Side-chain changes in a minibinder against glutaminyl-tRNA synthetase

The target was this sequence from glutaminyl-tRNA synthetase: MIQTQYTSFEEIDRDLKILKLQRQIEEEKVKLAVQNTKEELYPTNILGGLAPLLQKVAISLIAKKLLKKLG

The starting design was an 80-residue minibinder: SNKHKFSPKEIEEIVKEMRKIQKEVTRDVVKDVVGMVKDFFKKNGISISKKALNSIANFVKAIAIYTLSTIFTPALEELL

Here is the predicted structure of the unmutated complex.
């Protein structure tokens, strides 16, 4: 969907609009994934504390790996 | 004349690099977090099904894709 070649700023503006929509879709996918994981771990209460912990750990690892790639 | 800091070709190269980084970081984060979850459950004597582990992997993948998009999309907008 996102192009690999740009010859004009109009093409880039179009792809930016697509990326903004994809971000909204990915946010909804996160919400759905939480619900699916809760059903797979039922009846434990582990996910009530596990999901926030996994999110914090994932974000920390994303930051670490991103800095390594950019640095 | 100063409206655009970068040419379309320069932006193309940045987008290619962002996409590469997004794919690599997402893959690596999912691998690391799934490994941590498996080790945690093993250490605590908690059985975890393959299906539950896959659901956790998909959850972590969704977090990584979303988090990276919250960084890369505004960054691309700033380049314009």
């Amino acid at each position: 969907m996102i192009q690999t070649q740009y010859t004009s700023f109009e093409e880039i503006d179009r792809d930016l609009k697509i990326l903004k929509l994809q971000r909204q879709i990915e946010e909804e996918k996160v919400k759905l994934a939480v619900q699916n994981t809760k059903e797979e771990l039922y009846p434990t209460n582990i996910l009530g504390g596990l999901a926030p912990l996994l999110q914090k750990v994932a974000i920390s690892l994303i930051a670490k790996k991103l800095l390594k790639k950019l640095g | 004349s100063n409206k655009h800091k970068f040419s379309p070709k320069e932006i193309e190269e940045i987008v290619k690099e962002m996409r590469k980084i997004q794919k690599e970081v997402t893959r690596d984060v999912v691998k690391d977090v799934v490994g941590m979850v498996k080790d945690f459950f093993k250490k605590n004597g908690i059985s975890i099904s393959k299906k539950a582990l896959n659901s956790i992997a998909n959850f972590v993948k969704a977090i990584a894709i979303y988090t990276l998009s919250t960084i890369f999309t505004p960054a691309l907008e700033e380049l314009l």

The site was long and mostly helical. The binder's first helix ran from the target's Y6 and F9 to a stretch bearing L54, A58, I62, K65 and K69. Its second helix also met that stretch, and followed the target from E40 back past V30, E26 and R23 to L16. Every structure and binding effect described here was computed, not measured.

The first trial combined I11L and T67N, and was predicted to impair binding. The binder's I11 had rested against the target's Y6, F9 and I12, and its T67 against the target's I62. The variant could not be placed reliably, so its contacts were unknown. Either reshaping residue 11 or putting an amide beside a hydrophobic side chain could have been responsible.

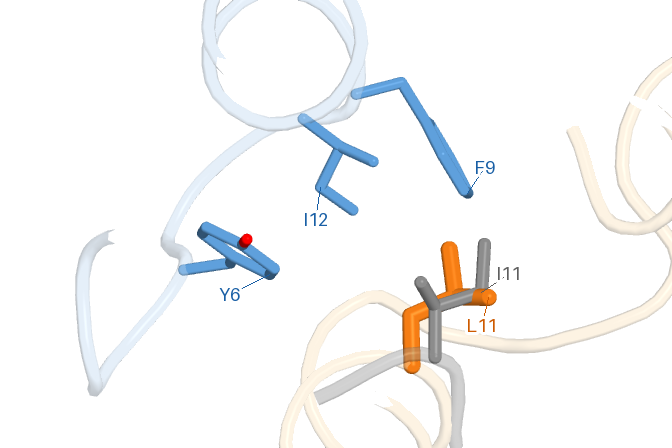
I11L beside the target's Y6, F9 and I12, with the old side chain gray, the new one orange and target residues blue. The close-ups each come from a single predicted structure, whose polar contacts are dashed; the discussion ignores those that don't recur across predictions.

Trial 2, I21V in the first helix, was predicted to be harmless. Valine lay against the target's K69 as isoleucine had, suggesting that the extra carbon contributed little. With no gain, the starting design remained the running best.

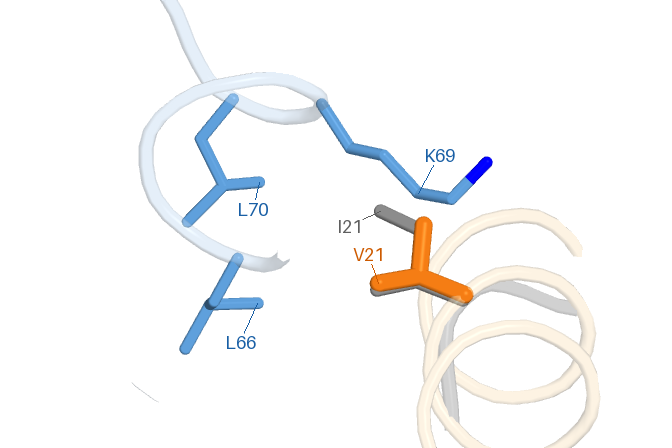
I21V with the target's L66, K69 and L70.

With E12P, in trial 3, predicted affinity was lower. The binder's glutamate had lain along the target's T4, Q5 and Y6 and hydrogen-bonded to the Y6 backbone. The variant had no dependable pose. Proline cannot make that side-chain bond and tends to disrupt a helix, either of which could explain the loss.

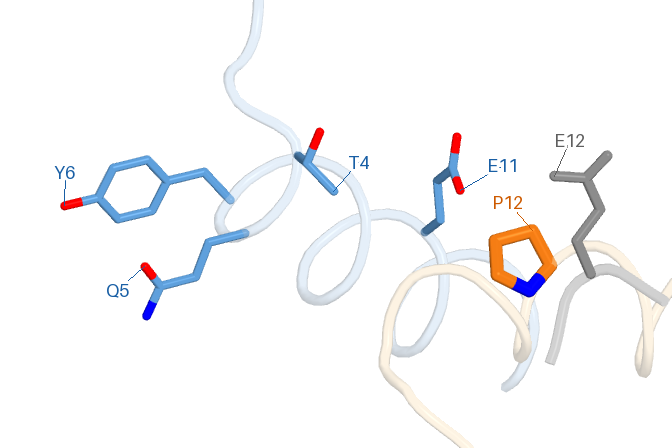
E12P with the target's T4, Q5, Y6 and E11.

Trial 4 paired G35S and A75L, one in each helix, and left predicted affinity about the same. Neither position touched the target consistently before or after, which probably explains why larger side chains made no difference. Neither was kept.

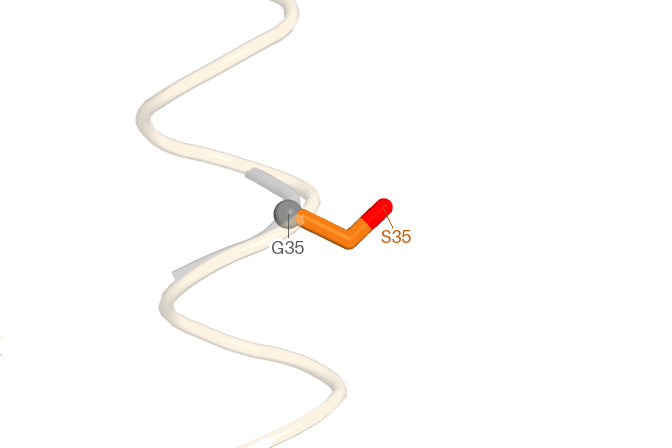
G35S, with no target residue near enough to draw.

I63D and Y66E, in trial 5, were predicted to be severely damaging. In the second helix, I63 had lain against the target's Q55, and Y66 across the target's R23, E26 and E27. No trustworthy pose emerged. Aspartate may have brought charge into a sheltered spot, while glutamate may have been repelled by the target's two glutamates, but their effects could not be separated.

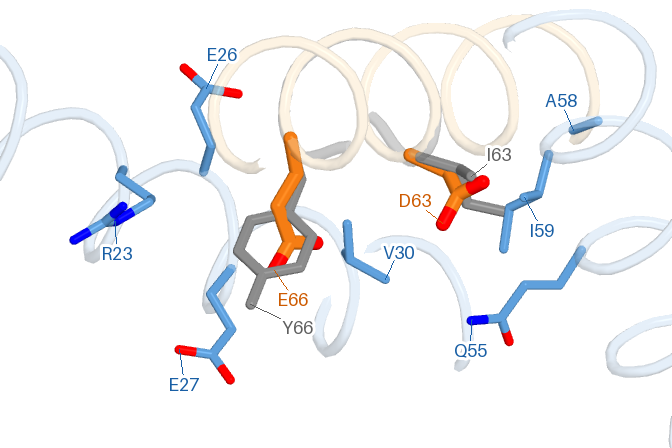
Y66E and I63D laid onto the earlier design's pose, with the target's R23, E26, E27, V30, Q55, A58 and I59.

Trial 6 introduced S7L and P74I, which were predicted to be tolerated. The binder's S7 had only grazed the target's F9, and its P74 the target's R23, and neither replacement found a lasting contact. Other second-helix contacts were rearranged, some gained and some lost, to no net benefit, and the starting design stayed in place.

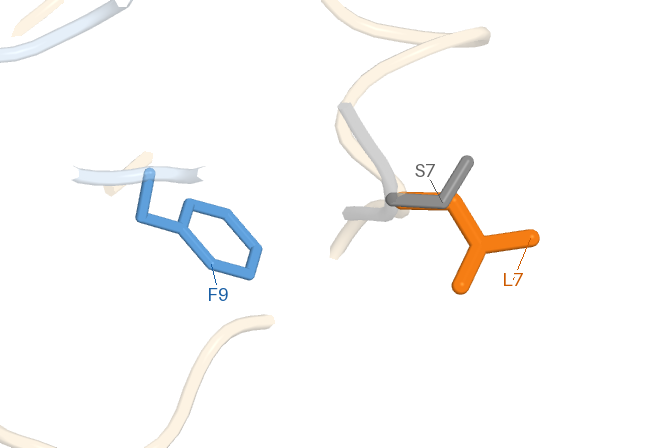
S7L near the target's F9.

I65N, in trial 7, was predicted to improve binding. Asparagine lay against the target's E26 just as isoleucine had, and the binder's A62 gained a contact with the target's K29. A polar amide plausibly suits a carboxylate neighbour better than a hydrocarbon does, although no new hydrogen bond appeared to support that reading. This variant became the running best.

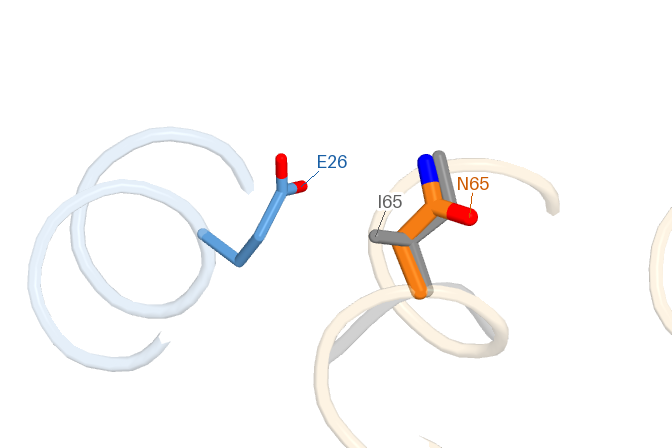
I65N beside the target's E26.

Trial 8, R19K in the first helix, brought no appreciable change in predicted affinity and was not kept. Arginine had touched the target's I2 and hydrogen-bonded to the backbone of its Q3. Lysine kept the I2 contact and bonded to the I2 backbone instead, so either long basic side chain seemed able to serve the target's N-terminal end.

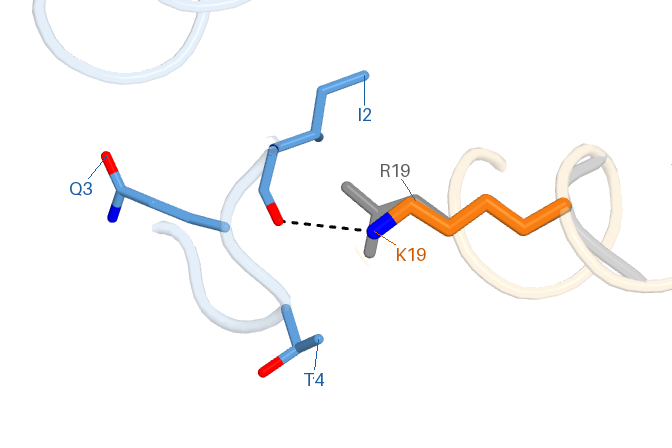
R19K with the target's I2, Q3 and T4.

In trial 9, D32F and I63N were predicted to impair binding drastically, and the variant's placement was uncertain. Phenylalanine could not reproduce the salt bridge from the binder's D32 to the target's K65, and asparagine replaced the isoleucine that had met the target's Q55. As in trial 5, a polar residue at 63 accompanied a large predicted loss, which suggested a need for hydrophobic bulk there, though a second change clouded both results.

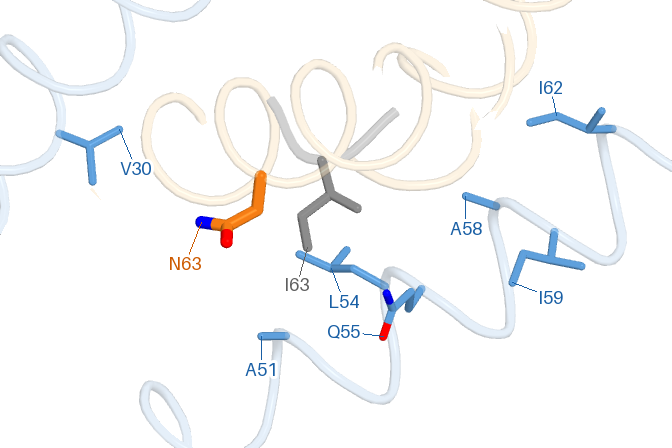
I63N among the target's V30, A51, L54, Q55, A58, I59 and I62.

Q22K and S69T, tested together in trial 10, were predicted to be advantageous. The binder's Q22 had made no regular contact, whereas lysine formed a salt bridge with the target's E26. Threonine at 69 kept the serine's contact with the target's R23 and also touched and hydrogen-bonded to E26. Giving that carboxylate partners from both helices may have outweighed the loss of the binder's A62 and L80 contacts with the target's K29 and F9, respectively. Both changes entered the running best, their separate contributions unknown.

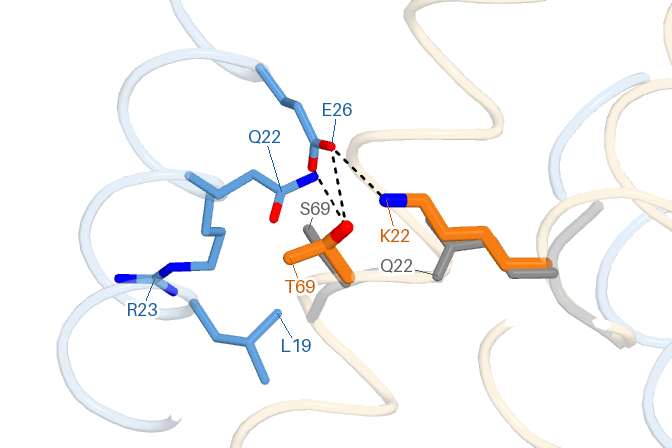
S69T and Q22K with the target's L19, Q22, R23 and E26.

Predicted affinity was higher with T73L, in trial 11. Threonine, late in the second helix, had touched the target's L19 and K20, and leucine extended this to R23. Lysine and arginine have long hydrocarbon stems, which together with L19 probably offered leucine a good nonpolar surface. The binder's L80 also regained the target's F9, while its V33 lost the target's A58 and its T69 no longer packed against E26. The change was carried forward.

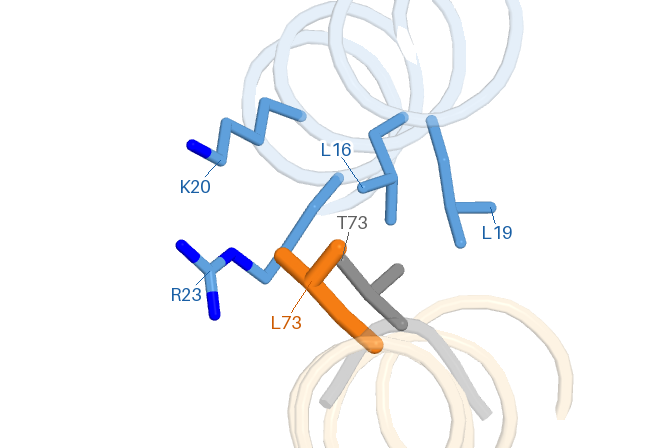
T73L with the target's L16, L19, K20 and R23.

Trial 12, K9H near the start of the first helix, was predicted to be harmless. Lysine and histidine each merely brushed the target's Y6, apparently too lightly for the difference to matter. The running best kept its lysine.

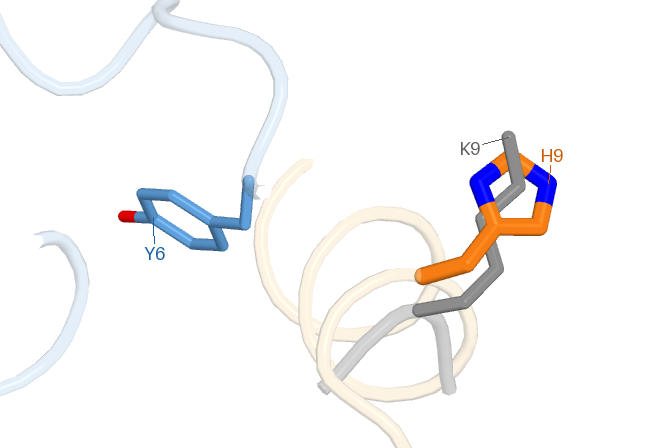
K9H near the target's Y6.

Trial 13 combined E12D and F59M, and was predicted to be helpful. By then the binder's E12 hardly reached the target's Y6, but the shorter aspartate lay against Q5 and Y6 and restored the hydrogen bond to the Y6 backbone. Methionine at 59 kept the phenylalanine's contacts with the target's A33, V34 and L54, exchanging A51 for T37. The binder's V33, V37 and F41 also settled against the target's A58, L54 and L50, respectively, although its S55 packed less against T37. Flexible methionine may have let the helices seat more closely, but the gain could have come from either change. Both joined the running best.

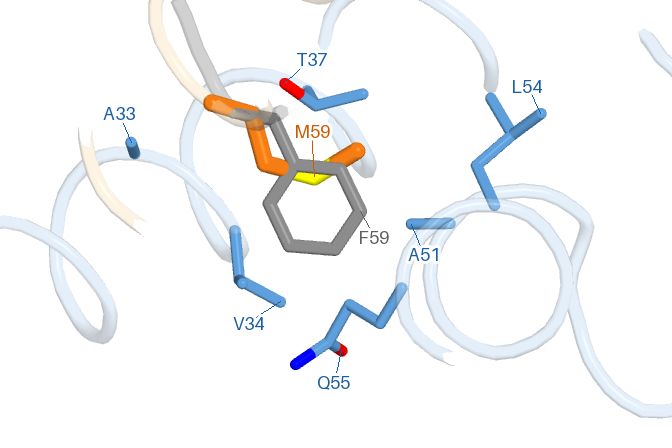
F59M with the target's A33, V34, T37, A51, L54 and Q55.

V33N, in trial 14, was predicted to be harmful. Asparagine still touched the target's A58, but further back along the first helix the binder's E24, V25 and V29 lost packing against the target's K69, I62 and A58, respectively. An amide facing this nonpolar strip probably seated poorly and loosened the neighbouring turns. Valine was retained.

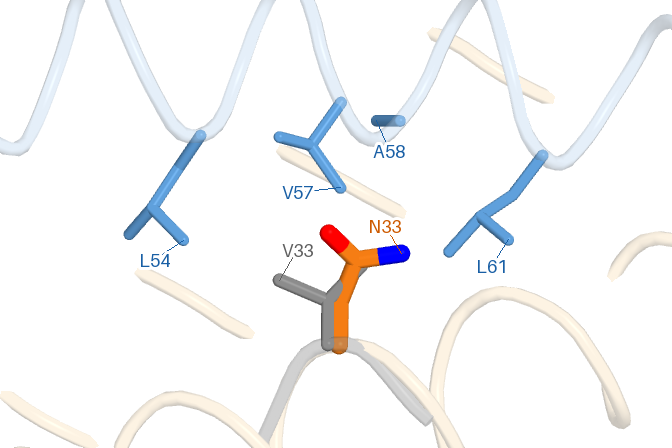
V33N with the target's L54, V57, A58 and L61.

Trial 15 made V25D and A64I, and predicted affinity was much lower. The binder's V25 had rested on the target's I62 and K65. Aspartate stayed against K65 and formed a salt bridge with K69, but let go of I62. Residue 64, enlarged to isoleucine, shifted from the target's I62 to A58, and the binder's V29 lost I62 as well. The salt bridge to the target's K65 passed from the binder's D32 to D28. The new ion pairs apparently did not compensate for disturbed packing around I62, to which either change could have contributed.

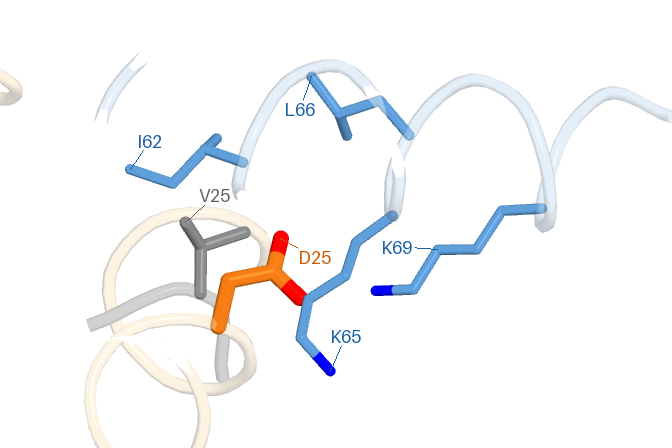
V25D with the target's I62, K65, L66 and K69.

P8K, in trial 16, was predicted to be damaging. Proline, at the head of the first helix, had nestled against the target's Y6, T7, S8 and F9. Lysine instead reached the target's E11 and I12 and formed a salt bridge with D15. The binder's I11 lost the target's F9, and its D12 lost both the Q5 contact and the Y6 backbone bond, ending up near the like-charged D15 of the target. Proline's compact ring had probably helped hold this end in register.

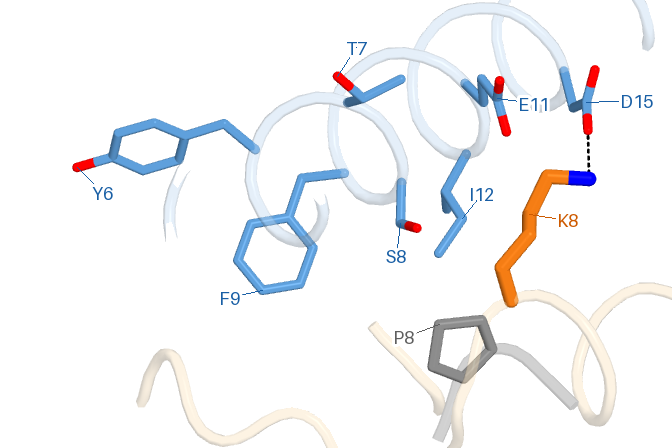
P8K with the target's Y6, T7, S8, F9, E11, I12 and D15.

In trial 17, E77A and L80E were predicted to be tolerated. The binder's E77 had touched the target's L16 and formed a salt bridge with K20, whereas alanine only skimmed L16. The terminal L80 had covered the target's F9, I12 and L16, whereas glutamate sat near the target's acidic D13. The binder's T70 also lost a hydrogen bond to the target's R23, while its T69 regained packing on E26. The contacts did not explain why these losses cost so little, and neither change was kept.

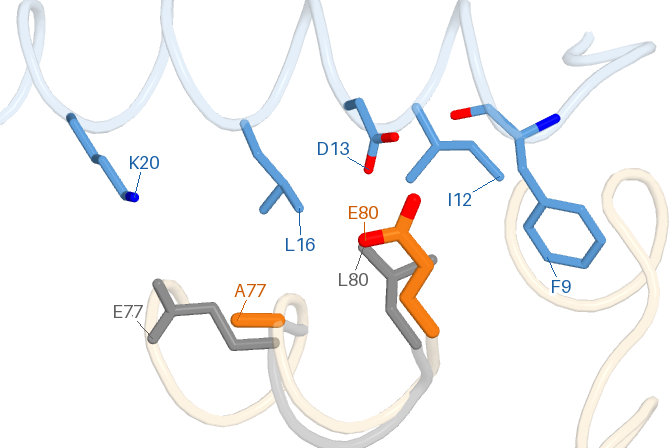
L80E and E77A with the target's F9, I12, D13, L16 and K20.

The best design overall came from trial 13 and carried E12D, Q22K, F59M, I65N, S69T and T73L. Its interface was modelled with confidence, and its predicted binding was far better than that of the starting design.

Its sequence was: SNKHKFSPKEIDEIVKEMRKIKKEVTRDVVKDVVGMVKDFFKKNGISISKKALNSIANMVKAIANYTLTTIFLPALEELL

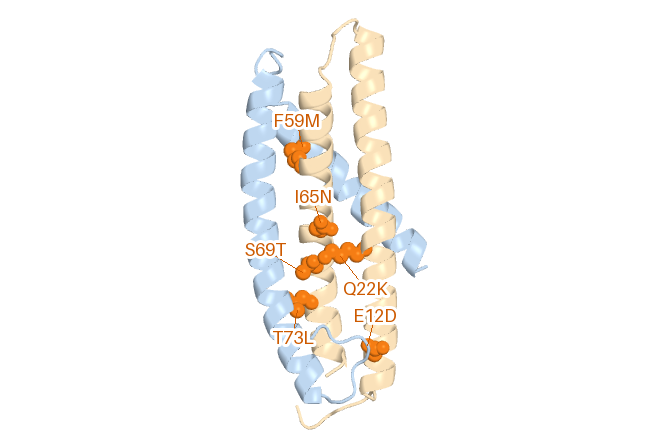
The whole final complex, with the target pale blue, the binder pale orange and side chains differing from the start shown as orange spheres.

For this target, the predictions favored a nonpolar core along the target's L54, A58 and I62, supplied by the binder's V25, V29, V33, M59, I63 and A64, with leucine at binder position 73 against the target's L19 and K20. Around the target's E26 they favored polar or basic binder residues, namely N65 and the pair K22 and T69, with Y66 retained alongside. At the target's N-terminal loop they favored the binder's compact P8 and a side chain at 12 able to hydrogen-bond to the backbone. The binder's E24 and D32 supplied acidic partners for the target's K69 and K65, though neither was tested alone.

The predictions argued against asparagine at binder position 33, lysine at 8 and proline at 12. Less certainly, since the evidence came from paired changes, they disfavored polar residues at 25 and 63, extra bulk at 64 and an acid at 66. Variants that gained a salt bridge while disturbing close packing had lower predicted affinity, whereas changes at binder positions with little or no target contact, such as 7, 9, 35, 74 and 75, generally made little difference.